Mutational analysis of a nanobody against an archaeal cyclophilin-like protein

The target is the cyclophilin TM1367-like domain-containing protein from a Thermoprotei archaeon.

Target sequence: MVESFISIAFYHKDEEIARGYLRRSIAPLTITKIIDNMPIQGRIFFLGNIAYVILDKTFPPENSVRELKEGDIFYWPLGKGFGIALKTHIFRYKVNLLGKITEGLERIAQLKKGSLITIVKTERLSENS

Starting nanobody, numbered sequentially along the chain: QVQLQESGGGLVQAGGSLRLSCAASGSTLSKYDVGWYRQAPGKQRELVAAITSFGSPKYANSVKGRFTISRDNAANTVYLQMNSLKPEDTAVYYCNVRRRTPTGGTLNYWGQGTQVTVSS

The predicted pose of the binder on its target:
């Protein structure tokens, strides 16, 4: 389907620090509600190999997994978190896989705990535009 | 506002080389994704090469292995090195810069273009 991938970007102090995509087909209900609440602004937290921002809303399990690969974007029900795997990480409980960071993972990893970030839906880049 | 000045075009024989430059003023190119596009008469403008603000280069299949995009932060300039030129590379080459904003919009600026002509 056209628009099965939704481009997103991460900002810290008005600078783009990372970009990636959400893949609607793997978690359509979760992704739709997350996009409807963008821009998401929140303070970033770290736990082991994951970084996350706490969301105001919760979502049920949807095509959930235990193992995340480096750069995966996910929703963490137990922590109410919109999260990024900084390295391969295995959860005790399943999480909703949402998408992938394509650039800037290392910049996210270097943020100080509590840094304010903004996550926005962006226009998909076209090679012909 | 970003002003872009392309240079380095001209006439060259097939098999030759040219280096295009895109010099910017009014802002730092390092914060932008930069692309080189080309348009031949009667054809649509097409992406030739791009380099993200994160430093990742990308190339059209038709130029891969022959063209190299690079960035010189000290000169606030992006280059396109074009080797093994073919008559099919004849076009006006445009520099394009893009930056995504925190509000989800895109700033987008084009240069005026520089002619590249490859004779057989």
């Amino acid at each position: 389907m056209v628009e099965s991938f939704i481009s997103i970007a991460f900002y810290h102090k008005d600078e783009e620090i990372a970009r990636g995509y959400l893949r609607r087909s793997i978690a359509p209900l979760t992704i739709t509600k997350i996009i409807d609440n963008m821009p998401i602004q929140g303070r970033i937290f770290f736990l082991g190999n994951i970084a996350y921002v706490i969301l105001d809303k919760t979502f049920p399990p949807e095509n959930s997994v235990r193992e995340l690969k480096e750069g995966d974007i996910f929703y963490w029900p137990l922590g109410k978190g919109f999260g990024i795997a900084l390295k391969t990480h295995i959860f005790r409980y399943k999480v909703n896989l949402l998408g992938k960071i394509t650039e800037g993972l290392e910049r996210i990893a270097q943020l100080k705990k509590g840094s304010l970030i903004t996550i926005v839906k962006t226009e998909r880049l076209s090679e012909n535009s | 506002q970003v002003q872009l000045q392309e240079s380095g075009g001209g006439l060259v024989q097939a098999g030759g080389s040219l280096r295009l430059s895109c010099a910017a003023s009014g802002s730092t190119l390092s914060k932008y994704d930069v692309g080189w596009y080309r348009q031949a008469p009667g054809k649509q403008r097409e992406l030739v090469a791009a380099i993200t603000s994160f430093g990742s280069p990308k190339y059209a299949n038709s130029v891969k292995g022959r063209f190299t995009i690079s960035r010189d932060n000290a000169a606030n300039t992006v280059y396109l090195q074009m080797n093994s030129l073919k008559p099919e590379d004849t076009a006006v080459y445009y520099c394009n810069v893009r930056r995504r904003t925190p509000t989800g919009g895109t700033l987008n600026y084009w240069g005026q273009g520089t002619q590249v002509t490859v004779s057989s």

All structures here are computer models, and every effect on binding is predicted from them rather than measured.

Step 1 introduces T52R, R100K and G104F into the starting nanobody, and predicted affinity falls sharply. Beforehand, binder T52 hydrogen bonds to target E103, binder R100 hydrogen bonds to target Y11 and T122, and binder G104 grazes target V120 through E123. The variant cannot be placed reliably, so its contacts are unknown and no single mutation can be blamed.

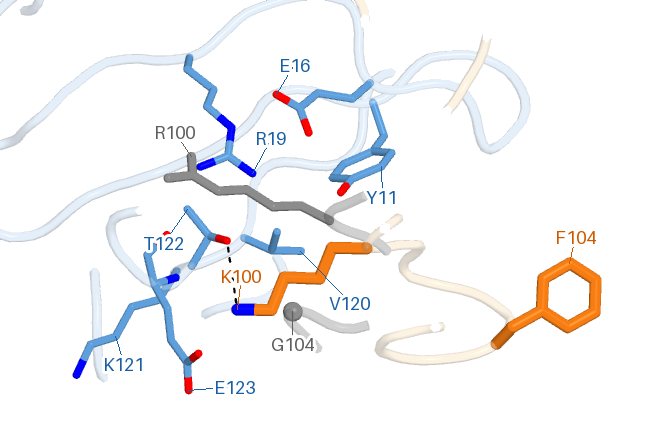
R100K and G104F near target Y11, R19 and T122, with old side chains in gray, new ones in orange and target residues in blue. Here and below, any dashes link polar atoms that lie close in one sampled model; the text goes by what most predictions agree on, which may be fewer bonds.

Step 2 combines F54P, R100T and P102R, giving a much poorer predicted binder. In CDR2, F54 lies against target E16 through R19, E103, G104 and R107, while P102 in CDR3 rests on target Y11 and D14. Proline is unlikely to cover the surface that phenylalanine does, but no dependable binding mode emerges to test this. The starting sequence remains the working design.

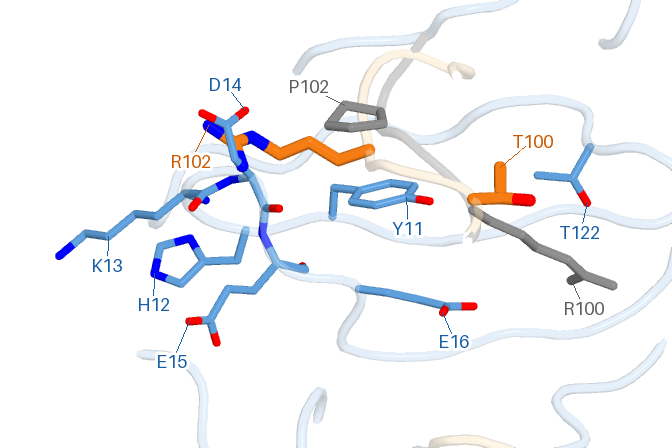
R100T and P102R, overlaid on the earlier pose, near target Y11, D14 and T122.

In step 3, the CDR3 mutations R98Q, R100P and T101L are together predicted to be helpful. Binder R98 hydrogen bonds to the backbone of target S129, whereas Q98 bonds to the backbone of target L125 and packs against that residue. Binder P100 keeps the backbone hydrogen bond to target Y11 and sits against target T122 and R124, while binder L101 loses the corresponding bond made by threonine.

Elsewhere, binder D33 gains a salt bridge to target R124, binder L47 meets target S126 and binder S53 hydrogen bonds to target R19, although binder F54 loses touch with target G104. Proline may help by stiffening the loop and removing a positive charge near target R19, but its contribution is not isolated. All three mutations enter the working design.

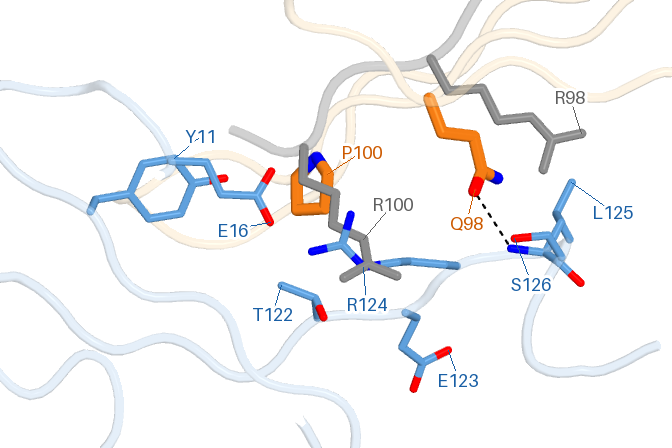
R100P and R98Q with target Y11, T122, R124 and L125.

Step 4 makes the single mutation S53V, and predicted affinity rises. This CDR2 position gives up its hydrogen bond to target R19, and valine only brushes target E16 and R19. Binder F54 regains target G104 and binder R99 forms a salt bridge with target D14, though binder D33 now lies near the similarly charged target E16. The benefit may therefore be indirect, arising from how the loops settle. V53 is carried forward.

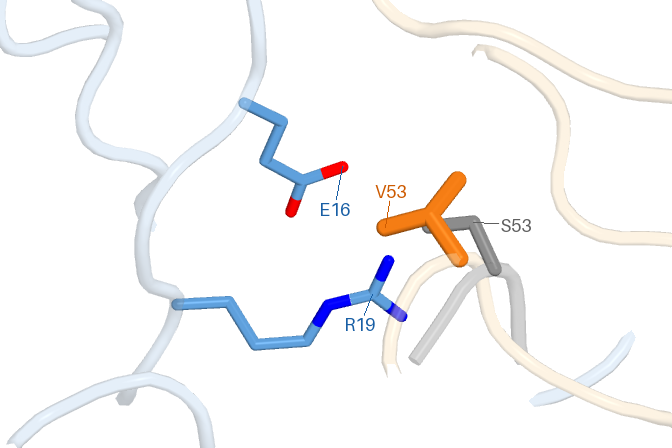
S53V beside target E16 and R19.

Step 5 tests V53E, P102M and T103W, which are predicted to destabilize the complex severely. In the working design, P102 lies against target Y11 and T118, and binder T103 just reaches target P39. The variant has no trustworthy placement. Repulsion between binder E53 and target E16 is one plausible cause, and added bulk in CDR3 is another.

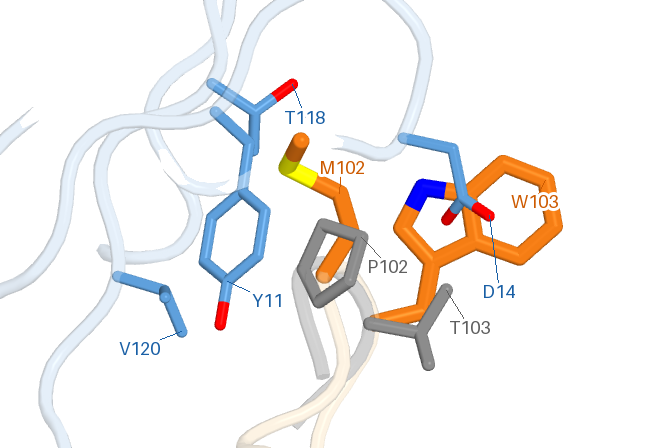
T103W and P102M, overlaid on the earlier pose, near target Y11, D14, T118 and V120.

Step 6, P100E alone, is far inferior by the score. Glutamate retains proline's backbone hydrogen bond to target Y11 and its packing with target T122 and R124. However, binder D33 loses its salt bridge to target R124, and binder K58 loses a hydrogen bond to the backbone of target S126. This suggests that proline holds CDR3 in a shape that supports contacts elsewhere.

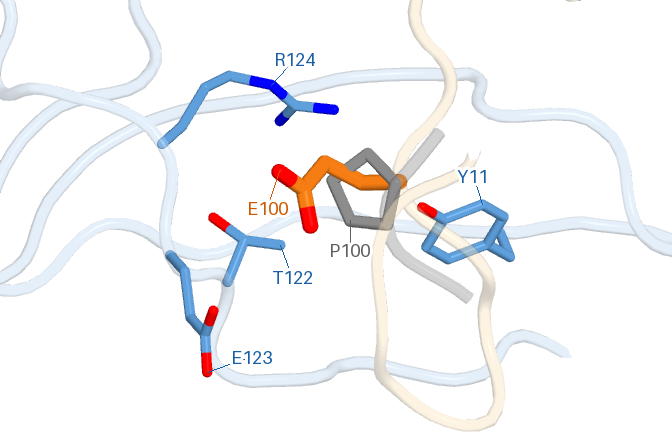
P100E with target Y11, T122, E123 and R124.

Step 7 places K31I in CDR1 and is predicted to be harmful. The lysine forms a salt bridge with target D14, whereas isoleucine finds no lasting partner, and the bridge from binder R99 to target D14 also disappears. A positive side chain appears to suit this acidic stretch better than a hydrophobic one, and K31 stays.

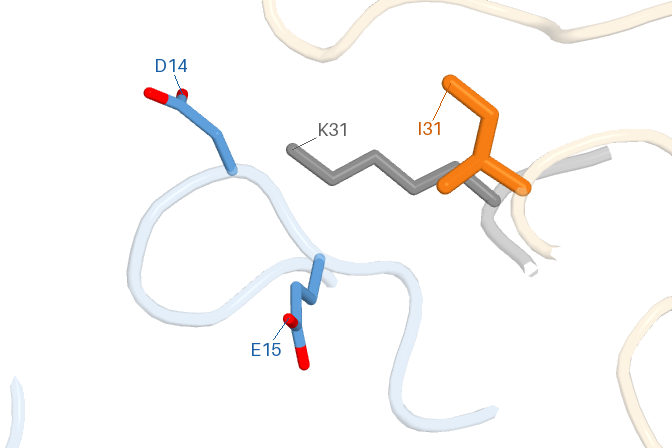
K31I beside target D14 and E15.

With F54Q, P100V and T106Y in step 8, predicted affinity drops steeply. Binder T106 has only a glancing contact with target E123, but the other two mutations remove the broadly packed ring of binder F54 and the proline next to target T122 and R124. Either loss could matter, and the modelled complex is too uncertain to distinguish them.

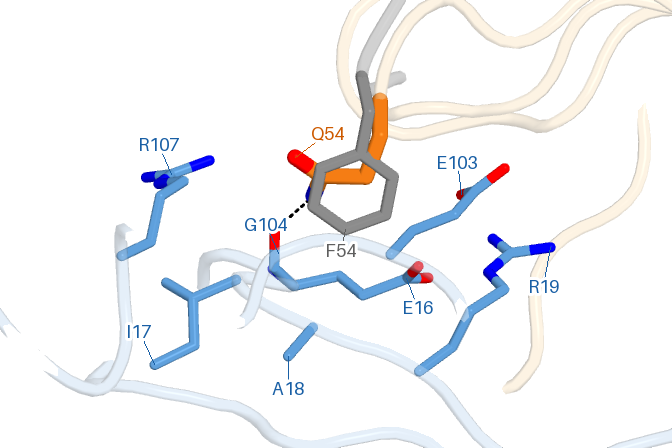
F54Q among target E16 through R19, E103, G104 and R107.

Step 9 applies R99H, P100G and N108P, and the result is a much poorer predicted binder. Binder R99 holds target D14 by a salt bridge and a hydrogen bond to its backbone, while histidine merely skims target R124. Binder G100 keeps the bond to target Y11 without proline's packing, and binder P108 loses a faint contact with target L125. Binder P102 also leaves target Y11 and T118. New packing by binder V53 and L101 evidently does not compensate.

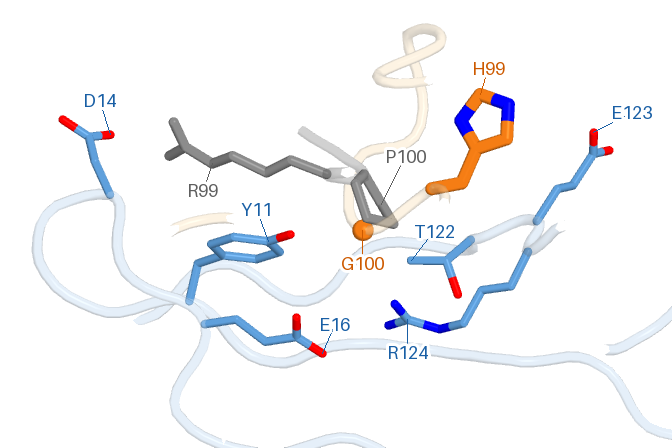
P100G and R99H with target Y11, D14, T122 and R124.

In step 10, T52R, P100M and G104V are predicted to be very harmful. Binder T52 fits against target R19 and E103 and hydrogen bonds to the latter. Arginine there might crowd the site or repel target R19, and the binder loses P100 and G104 at the same time. Without a credible pose, these explanations remain conjecture.

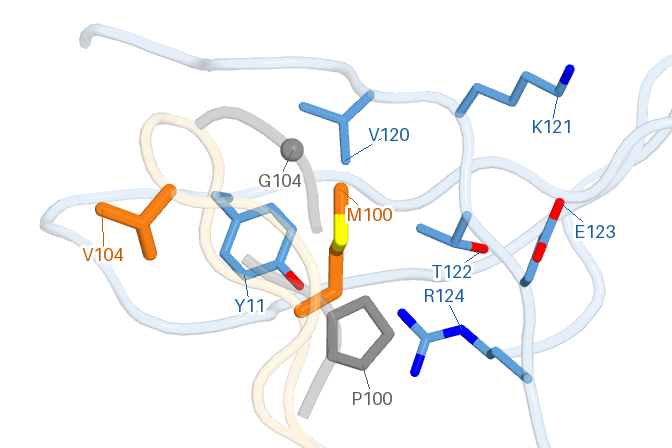
P100M and G104V near target Y11, V120, T122 and R124.

Step 11 brings together D33P, F54W and S56D, and is far inferior by the score. Binder D33 bridges to target R19 and R124, which proline cannot do. Binder S56 hydrogen bonds to target E103, where aspartate would put two negative charges close together, and tryptophan may be too large for the site of binder F54. The new contacts cannot be determined.

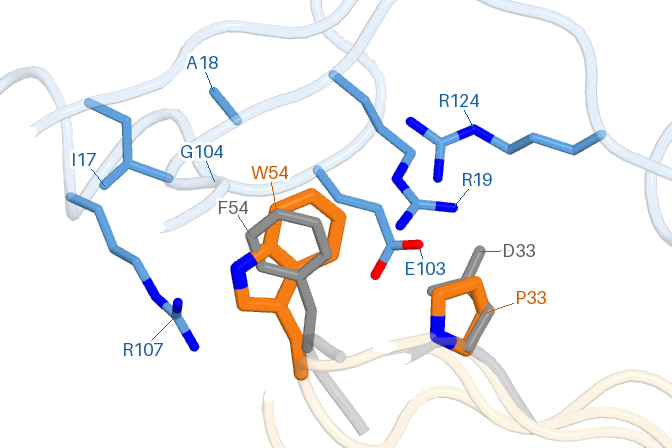
F54W and D33P, overlaid on the earlier pose, near target R19, E103, R107 and R124.

Step 12 introduces S30R, V53I and P57A, which are predicted to stabilize the complex. Binder S30 has no consistent partner, whereas R30 forms a salt bridge with target E15. Binder I53 packs against target E16, which the shorter valine scarcely reaches. Binder position 57 makes no stable contact before or after, though neighboring K58 gains packing with target S126. Charge pairing and a closer fit probably contribute, but their shares are unresolved. This variant becomes the working design.

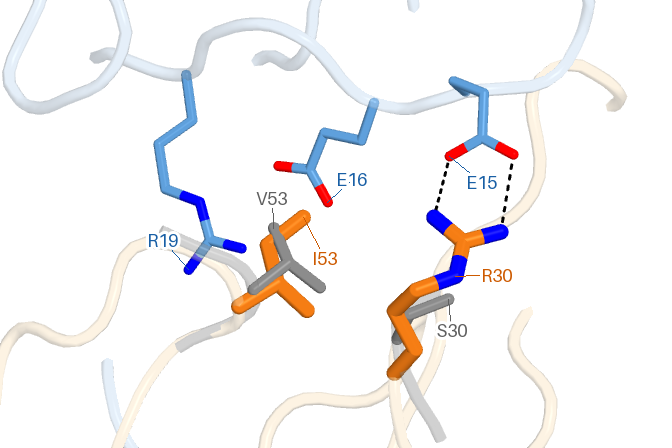
V53I and S30R with target E15, E16 and R19.

Step 13 tests I53S, K58N and P102R, and predicted affinity falls a long way. Binder S53 lacks isoleucine's packing with target E16, and binder N58 loses lysine's hold on target S126. Binder R102 still lies against target Y11 and T118, and adds a salt bridge to target D14 and a hydrogen bond to the backbone of target K13. These gains seem outweighed by the losses, which include the hydrogen bond from binder R99 to target D14.

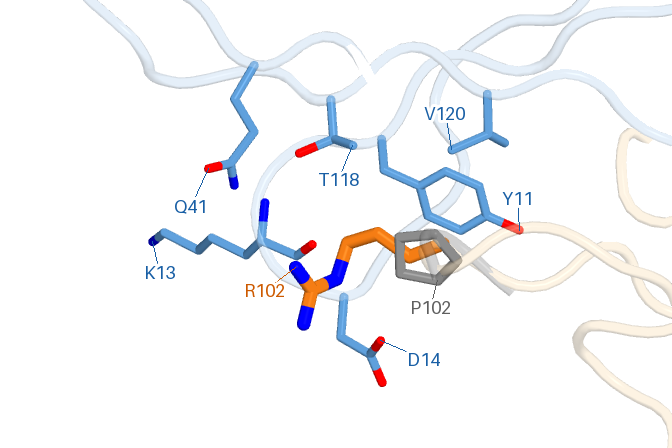
P102R with target Y11, K13, D14 and T118.

Step 14, comprising K31G, P100N and L101T, is predicted to destabilize the complex strongly. Glycine removes the salt bridge that binder K31 now makes with target E15. Binder N100 packs with target L125 in place of R124, and binder T101 recovers a backbone hydrogen bond to target Y11. As in step 6, replacing P100 coincides with loss of the bridge from binder D33 to target R124.

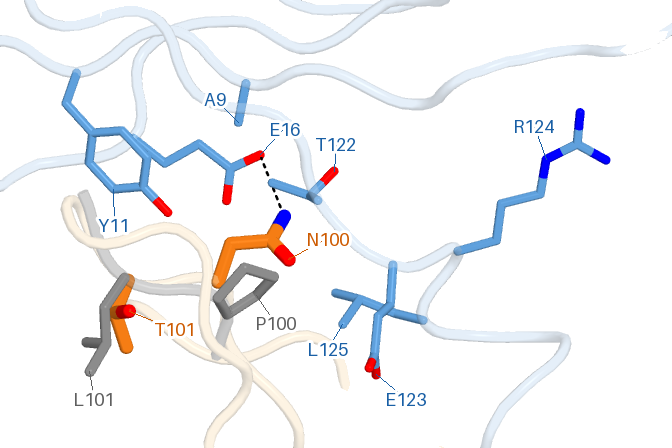
P100N and L101T near target Y11, T122, R124 and L125.

In step 15, D33E, F54Y and L101P yield a far poorer predicted binder. The first two mutations are conservative, yet no reliable arrangement is found. The bridges from binder D33 to target R19 and R124 may depend on side-chain length, or the site of binder F54 may lack room for a hydroxyl. Alternatively, proline in place of the lightly contacting binder L101 could distort CDR3.

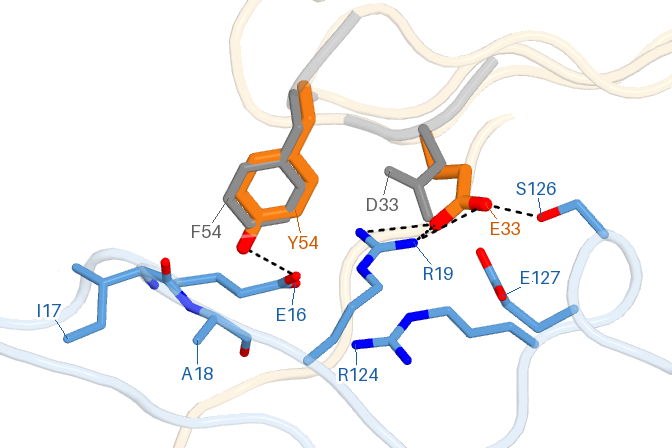
F54Y and D33E near target I17, A18, R19 and R124.

Step 16 makes only G104L, which is predicted to be very harmful. This binder glycine lightly touches target V120, and leucine makes no persistent contact. The contacts do not explain so large an effect. One possibility is that CDR3 needs a backbone conformation that glycine adopts most easily.

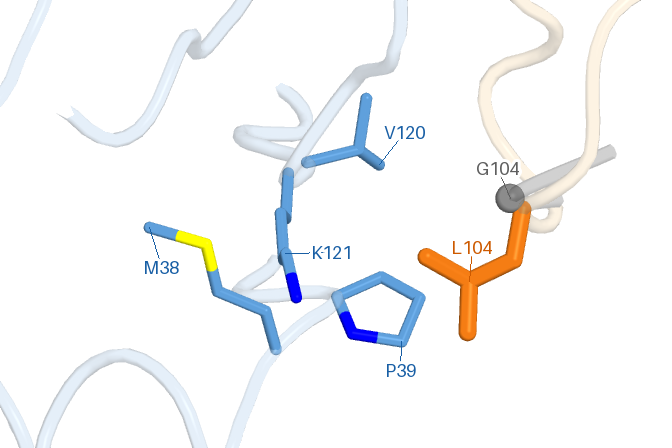
G104L near target M38, P39, V120 and K121.

Step 17 restores three starting residues through R30S, I53S and P100R, and is greatly inferior by the score. The serines lose the salt bridge to target E15 and the packing with target E16. Binder R100 hydrogen bonds to target T122 and the backbone of target E123, but brings its charge close to target R19. The nanobody shifts, and its D33 again separates from target R124, so the extra hydrogen bonds appear to be a poor exchange.

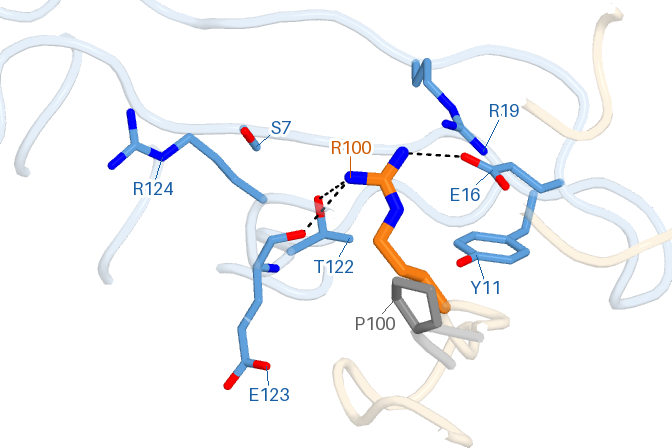
P100R with target Y11, R19, T122, E123 and R124.

Step 18 combines P100T, L101T and P102F, and predicted affinity falls markedly. Binder T100 keeps contact with target Y11 and T122 but no longer packs with target R124, while binder T101 and F102 have the same partners as their predecessors. Binder T52 loses target R19, and binder R99 loses its hydrogen bond to target D14. These modest changes only partly explain the outcome, and removing both prolines may also loosen the loop.

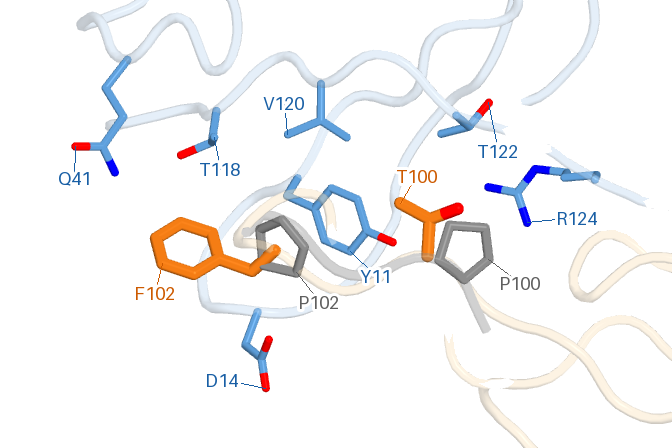
P100T and P102F near target Y11, T118, T122 and R124.

The best design overall is the working design from step 12, which carries S30R, S53I, P57A, R98Q, R100P and T101L. It is a far better predicted binder than the starting nanobody, and its interface is modelled with confidence.

Final sequence: QVQLQESGGGLVQAGGSLRLSCAASGSTLRKYDVGWYRQAPGKQRELVAAITIFGSAKYANSVKGRFTISRDNAANTVYLQMNSLKPEDTAVYYCNVQRPLPTGGTLNYWGQGTQVTVSS

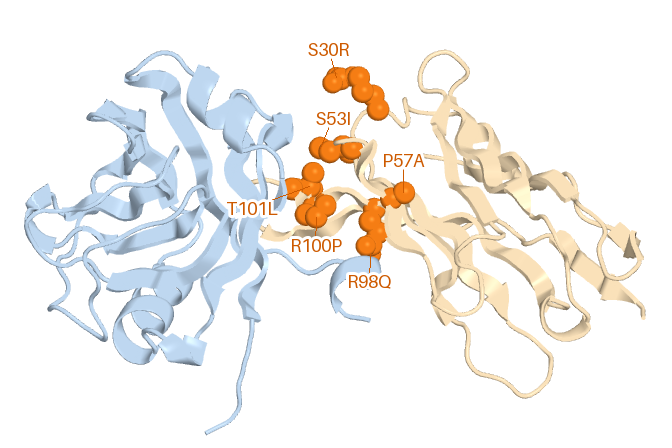
The final complex, with the target in pale blue, the binder in pale orange and side chains that differ from the start as orange spheres.

Against this target, the predictions favor charges matched to two distinct patches. Positive side chains at binder positions 30, 31 and 99 pair with target E15 and D14, while aspartate at binder position 33 bridges target R19 and R124. In CDR2, they favor a small hydrogen-bonding residue at 52 facing target E103, a branched hydrophobic residue at 53 beside target E16, and phenylalanine at 54 against target I17 through R19, E103, G104 and R107. Binder L47, K58, Q98 and W110 engage target L125 and S126 through packing and hydrogen bonds to the target backbone. In CDR3, the preferred pattern is proline at 100 against target Y11, T122 and R124, proline at 102 against target Y11 and T118, and glycine at 104.

Single mutations support the preferences at binder positions 31, 53, 100 and 104, while the others rest on modelled contacts or combined mutations. The predictions argue against removing the positive charges of CDR1, replacing binder D33, F54 or P100, and adding bulk at binder G104. They also caution against pursuing a new hydrogen bond or salt bridge at the expense of the packing and charge pairs around it.